# Reshaping a nanobody against a PilZ domain-containing protein

The target is a PilZ domain-containing protein from Microbacteriaceae, and the binder is a 119-residue nanobody.

Target sequence: MTTTRPDEIRPDKATPTEPLAYPVPFLFDRSAPPRYRLRNASLETLTGIRFSLLGAGSMPVQAPITLGPGETAEIRIHGNDLARSTVLVVRWHRDNGDEYLWRASF

Starting design: DVQLVESGGGLVQAGGSLRLSCAASGFTFSIDILYWGRQAPGKGREWVSGISGDGSKTAYASSVKGRFTISRDNAKNTLYLQMNNLKPEDTALYYCAKFDLSLLPYEYWGQGTQVTVSS

In silico complex, binder last:
């Protein structure tokens, strides 16, 4: 799991804790193609959620969405052999306005 | 080995209250986000409520907000759900769960405790 926000390196050892990496807040359910589900597994509202494909396949153009904690979005994605040929790119904002990106495999 | 064991379910009349407990072991309880889910007969699983590791942040599904309260006691490794003003539509198998965003499967859950609300 990755984010688009680079961590700042902290050379000073005076602080007892270092910032933790922000884990990907989504669960991606691939069990019922061409219907895929993305669930917000965090406790914060995630906004500006947008999807794109790298590789083969198609999906409808859609407006950015918002998911509150525990909420699910359904995405229809069509294609042959998506697991070998395609990556779903998920972009979103946290409530502080920072943008993140996750590359999900099929 | 992650274990989540729910208790406190039962039969209650509409308008009544129950408190569910979830005893946890096999992971660092105080760090992980925990939640309650439920599954009514013939329906899919529904997320109900979640709580952060230190208890400072909570969230609720709109169907239960104002009636249910999630809490945790990190000294006892126990998650709670206080359910007030219960309605027949709250009838379900209730389970506690955690996400594991670093491993597959991403979600661990217990076997659940049955809550039945009679009208």
């Amino acid at each position: 799991m990755t984010t688009t926000r680079p961590d700042e390196i902290r050379p000073d050892k005076a602080t007892p804790t270092e910032p933790l990496a922000y884990p990907v807040p989504f669960l991606f359910d691939r069990s019922a193609p061409p219907r895929y589900r993305l669930r917000n597994a965090s406790l914060e509202t995630l906004t500006g959620i947008r999807f794109s494909l790298l590789g083969a396949g198609s999906m409808p153009v859609q407006a950015p969405i918002t998911l509150g904690p525990g909420e699910t979005a359904e995405i229809r994605i069509h294609g042959n052999d998506l697991a070998r040929s395609t990556v779903l790119v998920v972009r979103w904002h946290r409530d502080n306005g920072d943008e993140y990106l996750w590359r999900a495999s099929f | 080995d992650v274990q989540l064991v729910e208790s406190g379910g039962g039969l209650v009349q509409a308008g009544g209250s129950l408190r569910l407990s979830c005893a946890a072991s096999g992971f660092t309880f105080s760090i992980d986000i925990l939640y309650w889910g439920r599954q009514a007969p013939g329906k899919g699983r529904e997320w109900v409520s979640g709580i952060s590791g230190d208890g400072s942040k909570t969230a609720y599904a709109s169907s239960v907000k104002g009636r249910f309260t999630i809490s945790r006691d990190n000294a006892k490794n126990t998650l709670y759900l206080q359910m007030n003003n219960l309605k027949p539509e709250d009838t379900a198998l209730y389970y506690c769960a955690k996400f594991d965003l670093s491993l597959l499967p991403y979600e661990y859950w217990g076997q659940g405790t049955q809550v039945t609300v009679s009208s």

Numbering is sequential along each chain and follows no antibody scheme. In the starting design, CDR1 residue Ile33 rests on target Leu43. Framework Trp47 covers target Pro69 and Gly70, with CDR2 residue Ala59 also against that proline. In CDR3, Phe99 lies on target Leu27 and Ala41, and Leu101 meets target Pro23.

Nothing here is measured in a lab: structures and outcomes alike are computed. Each variant is built from, and compared with, the best design so far, called the reference.

## 1. F99V and L103D

F99V with L103D pushes predicted binding upward. The smaller Val99 keeps the contact with target Leu27 but gives up Ala41. Binder position 103 has no steady partner before or after, so aspartate may simply suit solvent better than leucine does. Both substitutions enter the reference.

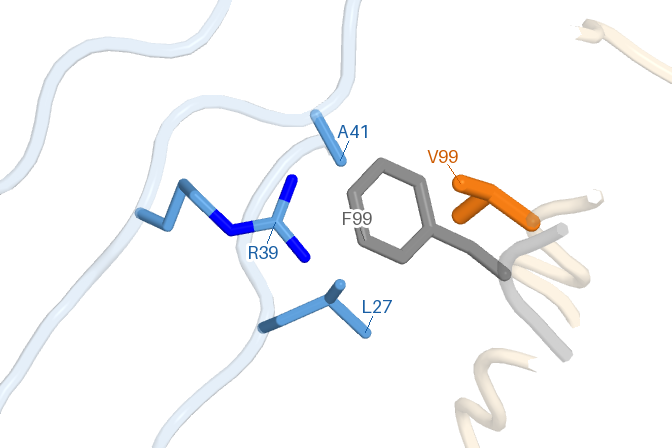
F99V near target Leu27, Arg39 and Ala41, with the old side chain gray, the new one orange and target residues blue. Only one of the repeated predictions is pictured each time, with dashes for its possible hydrogen bonds; some don't hold up in repeat predictions, and the text doesn't count them.

## 2. I33Q, S102G, L104N and P105A

According to the prediction, I33Q, S102G, L104N and P105A make the binder better at holding the target. Gln33 still lies against target Leu43, and its amide adds a hydrogen bond to the backbone of target Ala41. The changed CDR3 residues make little or no contact, so that bond is a plausible, though unisolated, cause. All four carry forward.

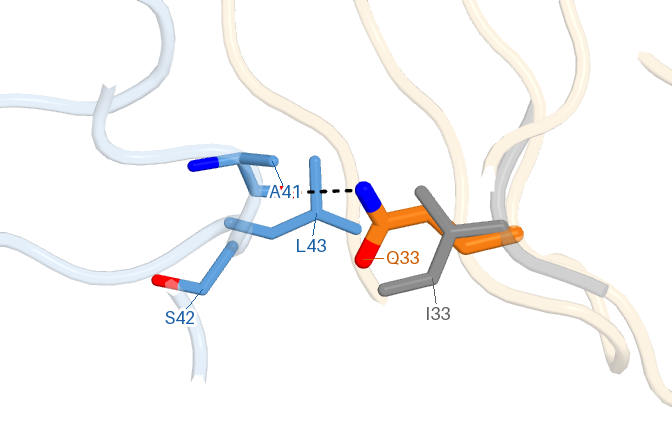
I33Q beside target Ala41, Ser42 and Leu43.

## 3. K57I, G102I and E107Y

Swapping in K57I, G102I and E107Y is expected to leave a much weaker binder. In the reference, Glu107 leans on target Leu27 and forms a salt bridge with target Arg39, while Lys57 and Gly102 only graze the surface. Tyrosine cannot supply that charge, which may matter, but the variant has no reliable placement to inspect.

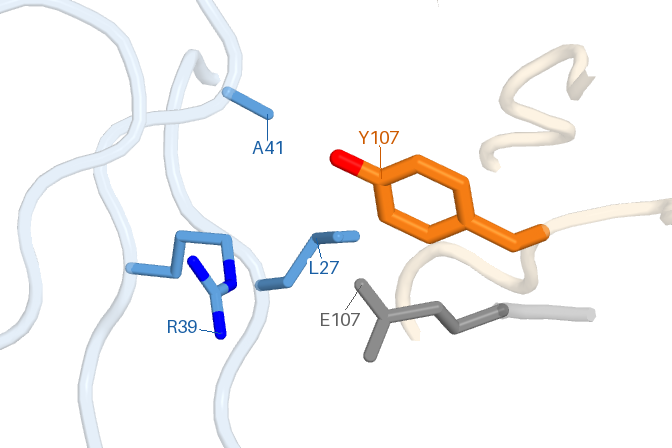
E107Y with target Leu27, Arg39 and Ala41.

## 4. S52L, V99E, L101I and G102N

Predicted affinity with S52L, V99E, L101I and G102N is severely compromised. The binder shifts: Glu99 trades target Leu27 for a salt bridge with Arg39, and Ile101 moves from target Pro23 and Pro25 to Leu27. Binder Leu52 and Ala59 settle on target Leu43. The new contacts apparently cannot make up for leaving the prolines.

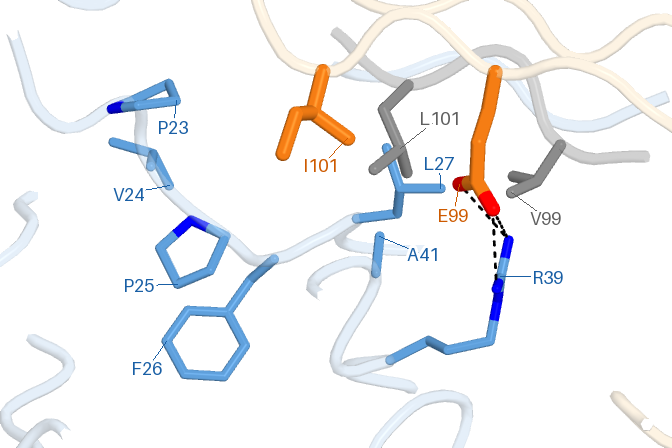
L101I and V99E with target Pro23 through Leu27, Arg39 and Ala41.

## 5. I51G and L101D

Taken as a pair, I51G and L101D appear to strongly disfavor modelled binding. Binder position 51 skims target Leu43 either way, but Asp101 abandons target Pro23 and Pro25 and only brushes Thr2 in a shifted pose. A carboxylate is probably a poor partner for those nonpolar rings.

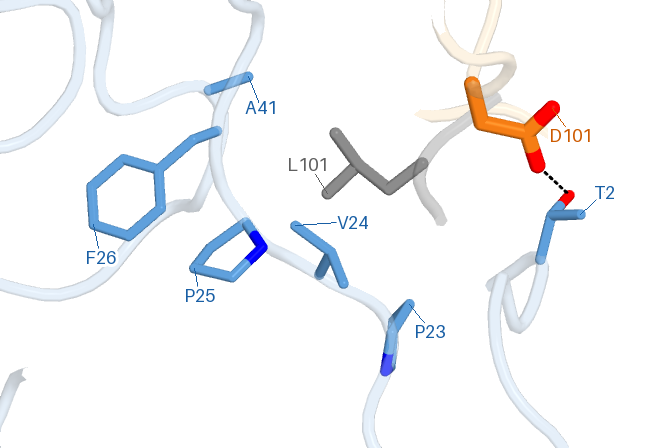
L101D with target Thr2, Pro23 through Phe26, and Ala41.

## 6. S52L and G102D

S52L with G102D pushes computed binding downward. Leu52 sits more fully on target Leu43 than serine does, and binder Lys57 gains a hydrogen bond to that residue's backbone. As the binder moves, Asp102 exchanges a faint contact with target Pro23 for one with Arg10. These contacts do not explain the loss.

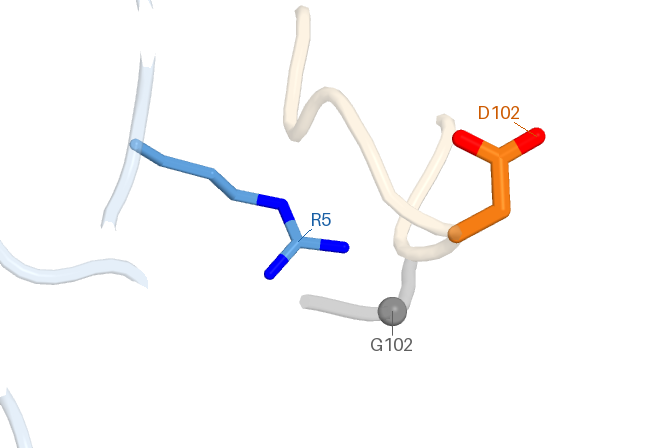
G102D near target Arg5, with the old binder laid onto the new pose.

## 7. Q33V, V99F and A105P

The prediction is that Q33V, V99F and A105P make the binder far worse at holding the target. In the altered pose, Phe99 spreads across target Leu27, Arg39 and Ala41, and Pro105 presses on the same leucine. Val33 keeps target Leu43 but loses the hydrogen bond to Ala41, suggesting that extra packing is no replacement for it.

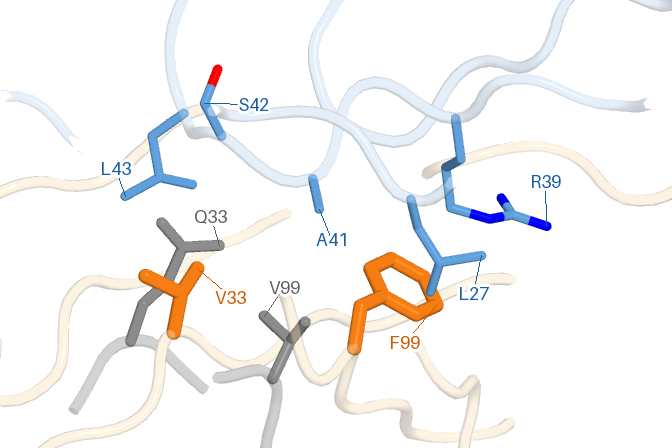
V99F and Q33V with target Leu27, Arg39 and Ala41 through Leu43.

## 8. Y35S, G50Y, A59T and V99L

Introducing Y35S, G50Y, A59T and V99L gives a much weaker predicted binder. In the reference, Tyr35 hydrogen-bonds to target Arg39 and Gly50 lies just within reach of target Leu43. Serine may be too short for the first role and tyrosine too bulky for the second, but the variant's pose is too uncertain to tell.

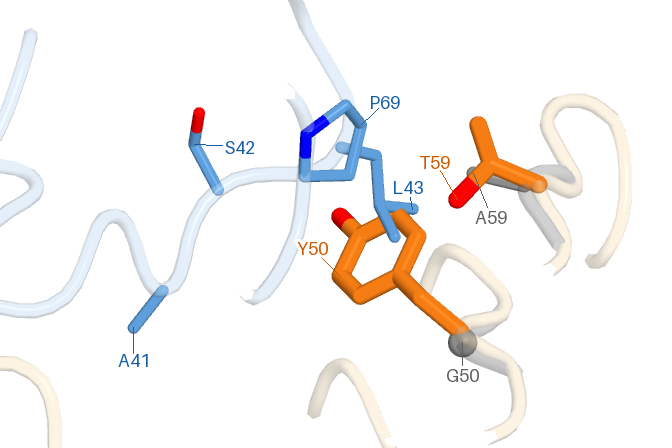
A59T and G50Y near target Ala41 through Leu43 and Pro69, with the variant laid onto the reference pose.

## 9. A59Y and A105Y

Modelled affinity for A59Y with A105Y is badly compromised. The reference's Ala59 nestles against target Pro69, and its Ala105 lightly touches target Leu27. Large aromatic rings may not fit at one or both sites, though no dependable pose is available to confirm this.

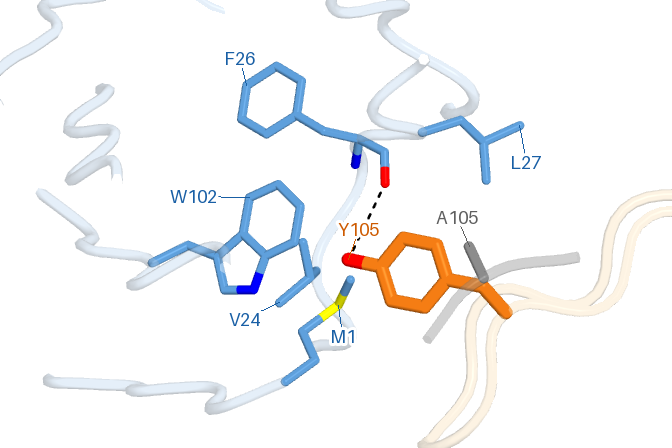
A105Y with target Met1, Val24, Phe26, Leu27 and Trp102.

## 10. Y35R and D103S

Together, Y35R and D103S appear to heavily disfavor binding in the prediction. Arg35 reaches the backbone of target Ala41, but replaces a hydrogen bond to target Arg39 with a nearby positive charge, so repulsion is a likely cause. The binder shifts and gains contacts elsewhere, while its Val99 leaves target Leu27.

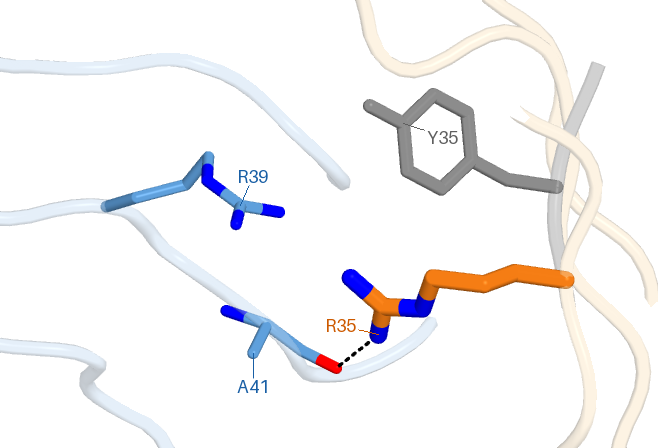
Y35R beside target Arg39 and Ala41.

## 11. S52F and L101F

S52F with L101F drives predicted binding sharply downward. Phe52 presses on target Leu43, which serine only skims, and the pose changes. Phe101 keeps target Pro25 and gains Ala41 but loses Pro23. With both rings arriving together, neither can be assigned the loss from this variant alone.

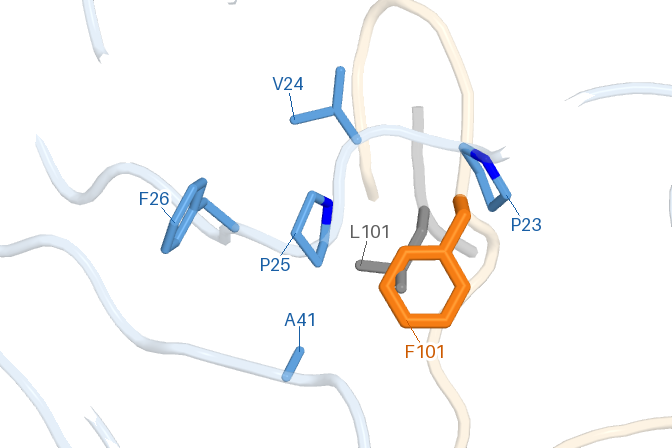
L101F with target Pro23 through Phe26 and Ala41.

## 12. Y35F, I51M, S52G and A59E

As modelled, Y35F, I51M, S52G and A59E make the binder worse at holding the target. Lacking a hydroxyl, Phe35 loses the hydrogen bond to target Arg39. That may outweigh several gains, including Glu59 against target Leu43 and hydrogen bonds from binder Lys57 and Gly102 to the target backbone.

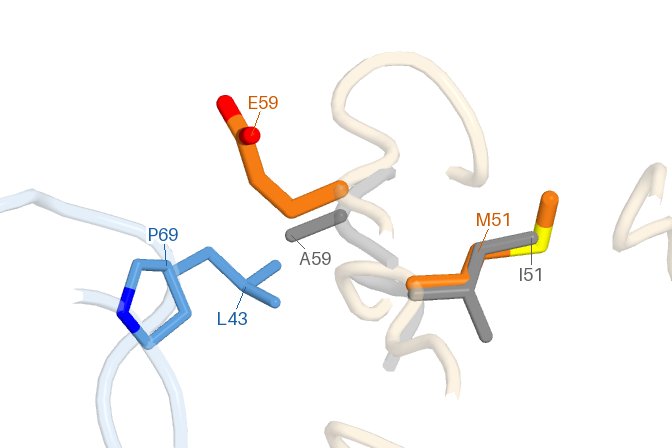
A59E and I51M with target Leu43 and Pro69.

## 13. Y35T, L101T, G102T and E107D

Swapping in Y35T, L101T, G102T and E107D is predicted to weaken the binder. Asp107 preserves the salt bridge to target Arg39 but slips off Leu27. Thr35 has no steady contact, and Thr101 leaves the target prolines to hydrogen-bond with the backbone of target Val24. Shorter side chains may lack the reach these sites need.

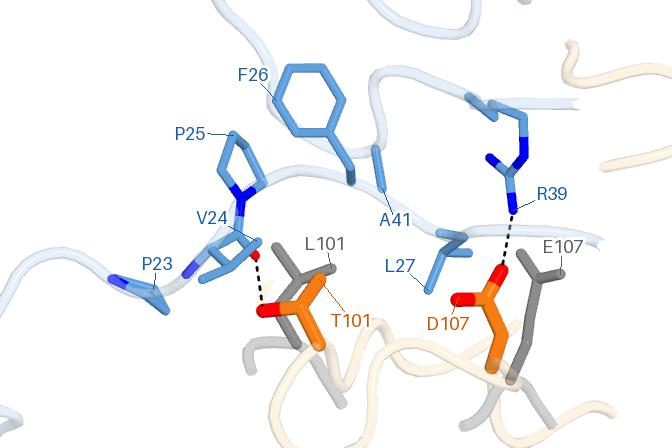
L101T and E107D with target Pro23 through Leu27, Arg39 and Ala41.

## 14. L101F, N104G and E107D

Predicted affinity with L101F, N104G and E107D is improved. In a shifted pose, Phe101 spans target Pro23, Pro25 and Ala41, while Asp107 holds both target Leu27 and the Arg39 salt bridge. Binder Ala105 forms a backbone-to-backbone hydrogen bond with target Phe26 and takes over from Val99 on target Leu27, perhaps helped by flexible Gly104. Binder Tyr35 now lies against target Arg39.

All three substitutions carry forward. L101F also occurs in variant 11, and E107D in variant 13, so the accompanying changes matter.

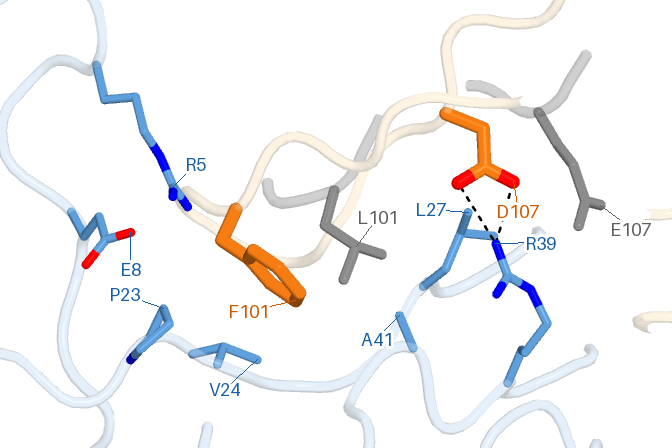
L101F and E107D with target Arg5, Glu8, Pro23, Val24, Leu27, Arg39 and Ala41.

## 15. Q33I and G50S

Against the new reference, Q33I with G50S pushes computed binding downward. Ser50, like glycine, only grazes target Leu43. Ile33 still covers that leucine but cannot hydrogen-bond to target Ala41, the likelier cost, even though binder Val99 now reaches that alanine.

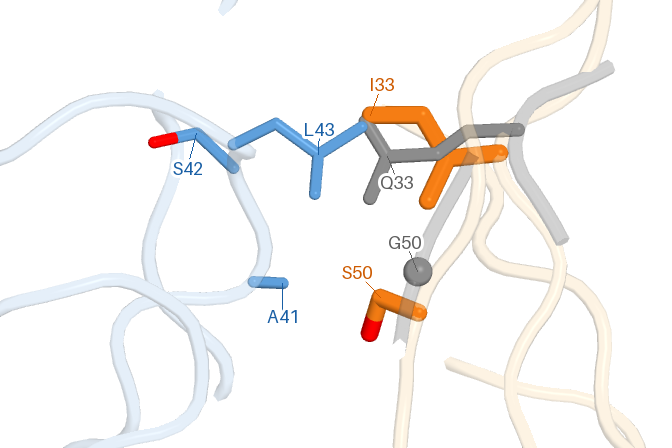
Q33I and G50S with target Ala41, Ser42 and Leu43.

## 16. Q33H and D103L

According to the prediction, Q33H and D103L make the binder far worse at holding the target. His33 loses the bond to target Ala41 and most contact with Leu43, so polarity alone seems insufficient. The reference's Asp103 now hydrogen-bonds to target Trp102, a link that Leu103 can make only through its backbone.

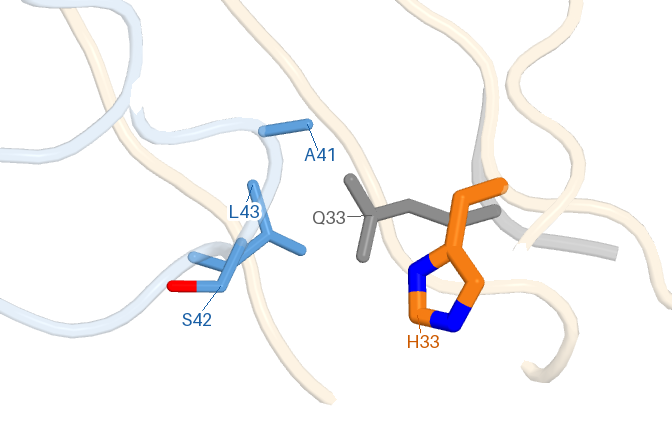
Q33H beside target Ala41, Ser42 and Leu43.

## 17. S52D and D107S

Introducing S52D and D107S is expected to leave a weaker binder. Asp52 stays at the fringe of target Leu43. Small, neutral Ser107 forfeits the salt bridge to target Arg39 and most contact with Leu27, and binder Tyr35 no longer rests on that arginine. The loosened hold there probably contributes.

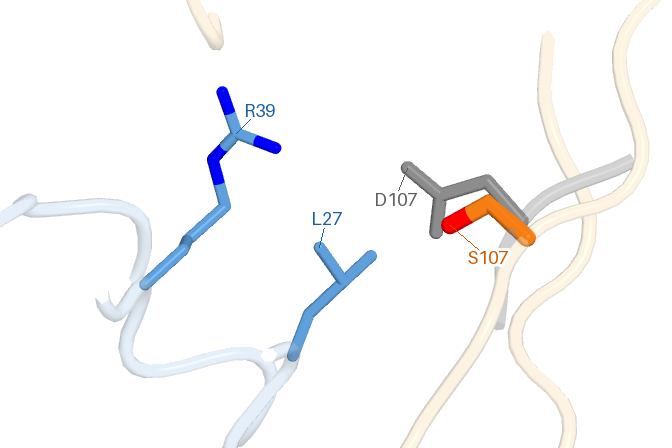
D107S with target Leu27 and Arg39.

## 18. I31Q and G104W

Taken together, I31Q and G104W appear to disfavor modelled binding. Binder position 31 has no steady contact either way, and Trp104 merely brushes target Met1. The binder moves, losing the hydrogen bonds from Asp103 to target Trp102 and from Ala105 to target Phe26. Glycine may permit a loop shape that tryptophan disrupts.

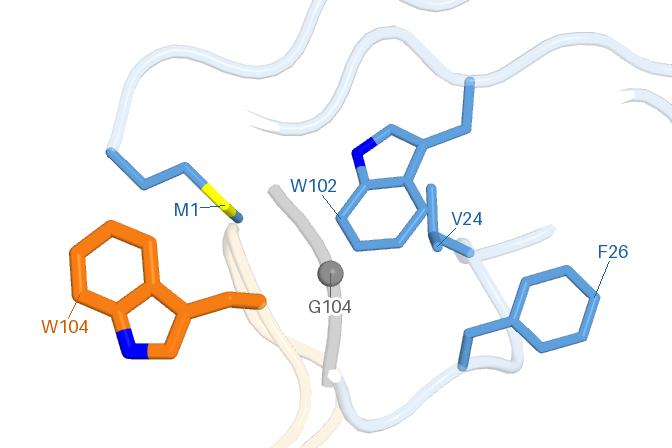
G104W with target Met1, Val24, Phe26 and Trp102.

## What this target wants from a binder

The best design is variant 14, predicted to bind far better than the start. It carries I33Q, F99V, L101F, S102G, L103D, L104G, P105A and E107D.

Final design: DVQLVESGGGLVQAGGSLRLSCAASGFTFSIDQLYWGRQAPGKGREWVSGISGDGSKTAYASSVKGRFTISRDNAKNTLYLQMNNLKPEDTALYYCAKVDFGDGAYDYWGQGTQVTVSS

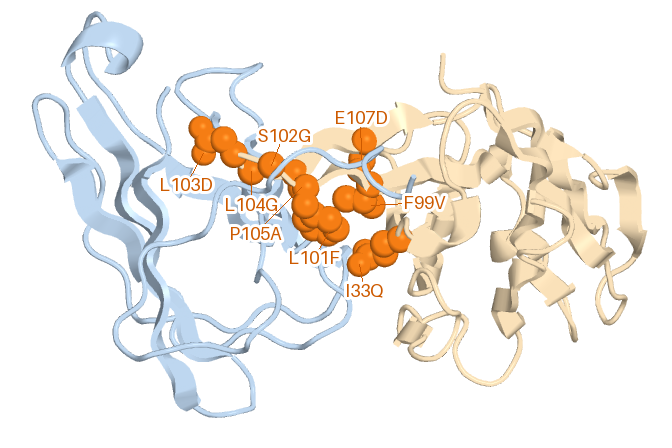
The final complex, with the target pale blue, the binder pale orange and side chains that differ from the start as orange spheres.

Because substitutions always come in groups, individual preferences are inferences. The predictions favor glutamine at binder position 33, to cover target Leu43 and bond to the Ala41 backbone. Around target Arg39, they favor binder Tyr35 and an acidic residue at 107. Binder position 101 suits a large hydrophobic side chain across target Pro23 and Pro25. In the same loop, Asp103, Gly104 and Ala105 accompany hydrogen bonds to target Trp102 and Phe26. Binder Trp47 and Ala59 on target Pro69, and Lys57 on target Leu43, complete the interface.

The predictions disfavor variants that put positive charge at binder position 35, a polar residue at 101 or a neutral one at 107, as well as those that replace Gln33 or Ser52 or add bulky rings at 50, 59, 104 or 105.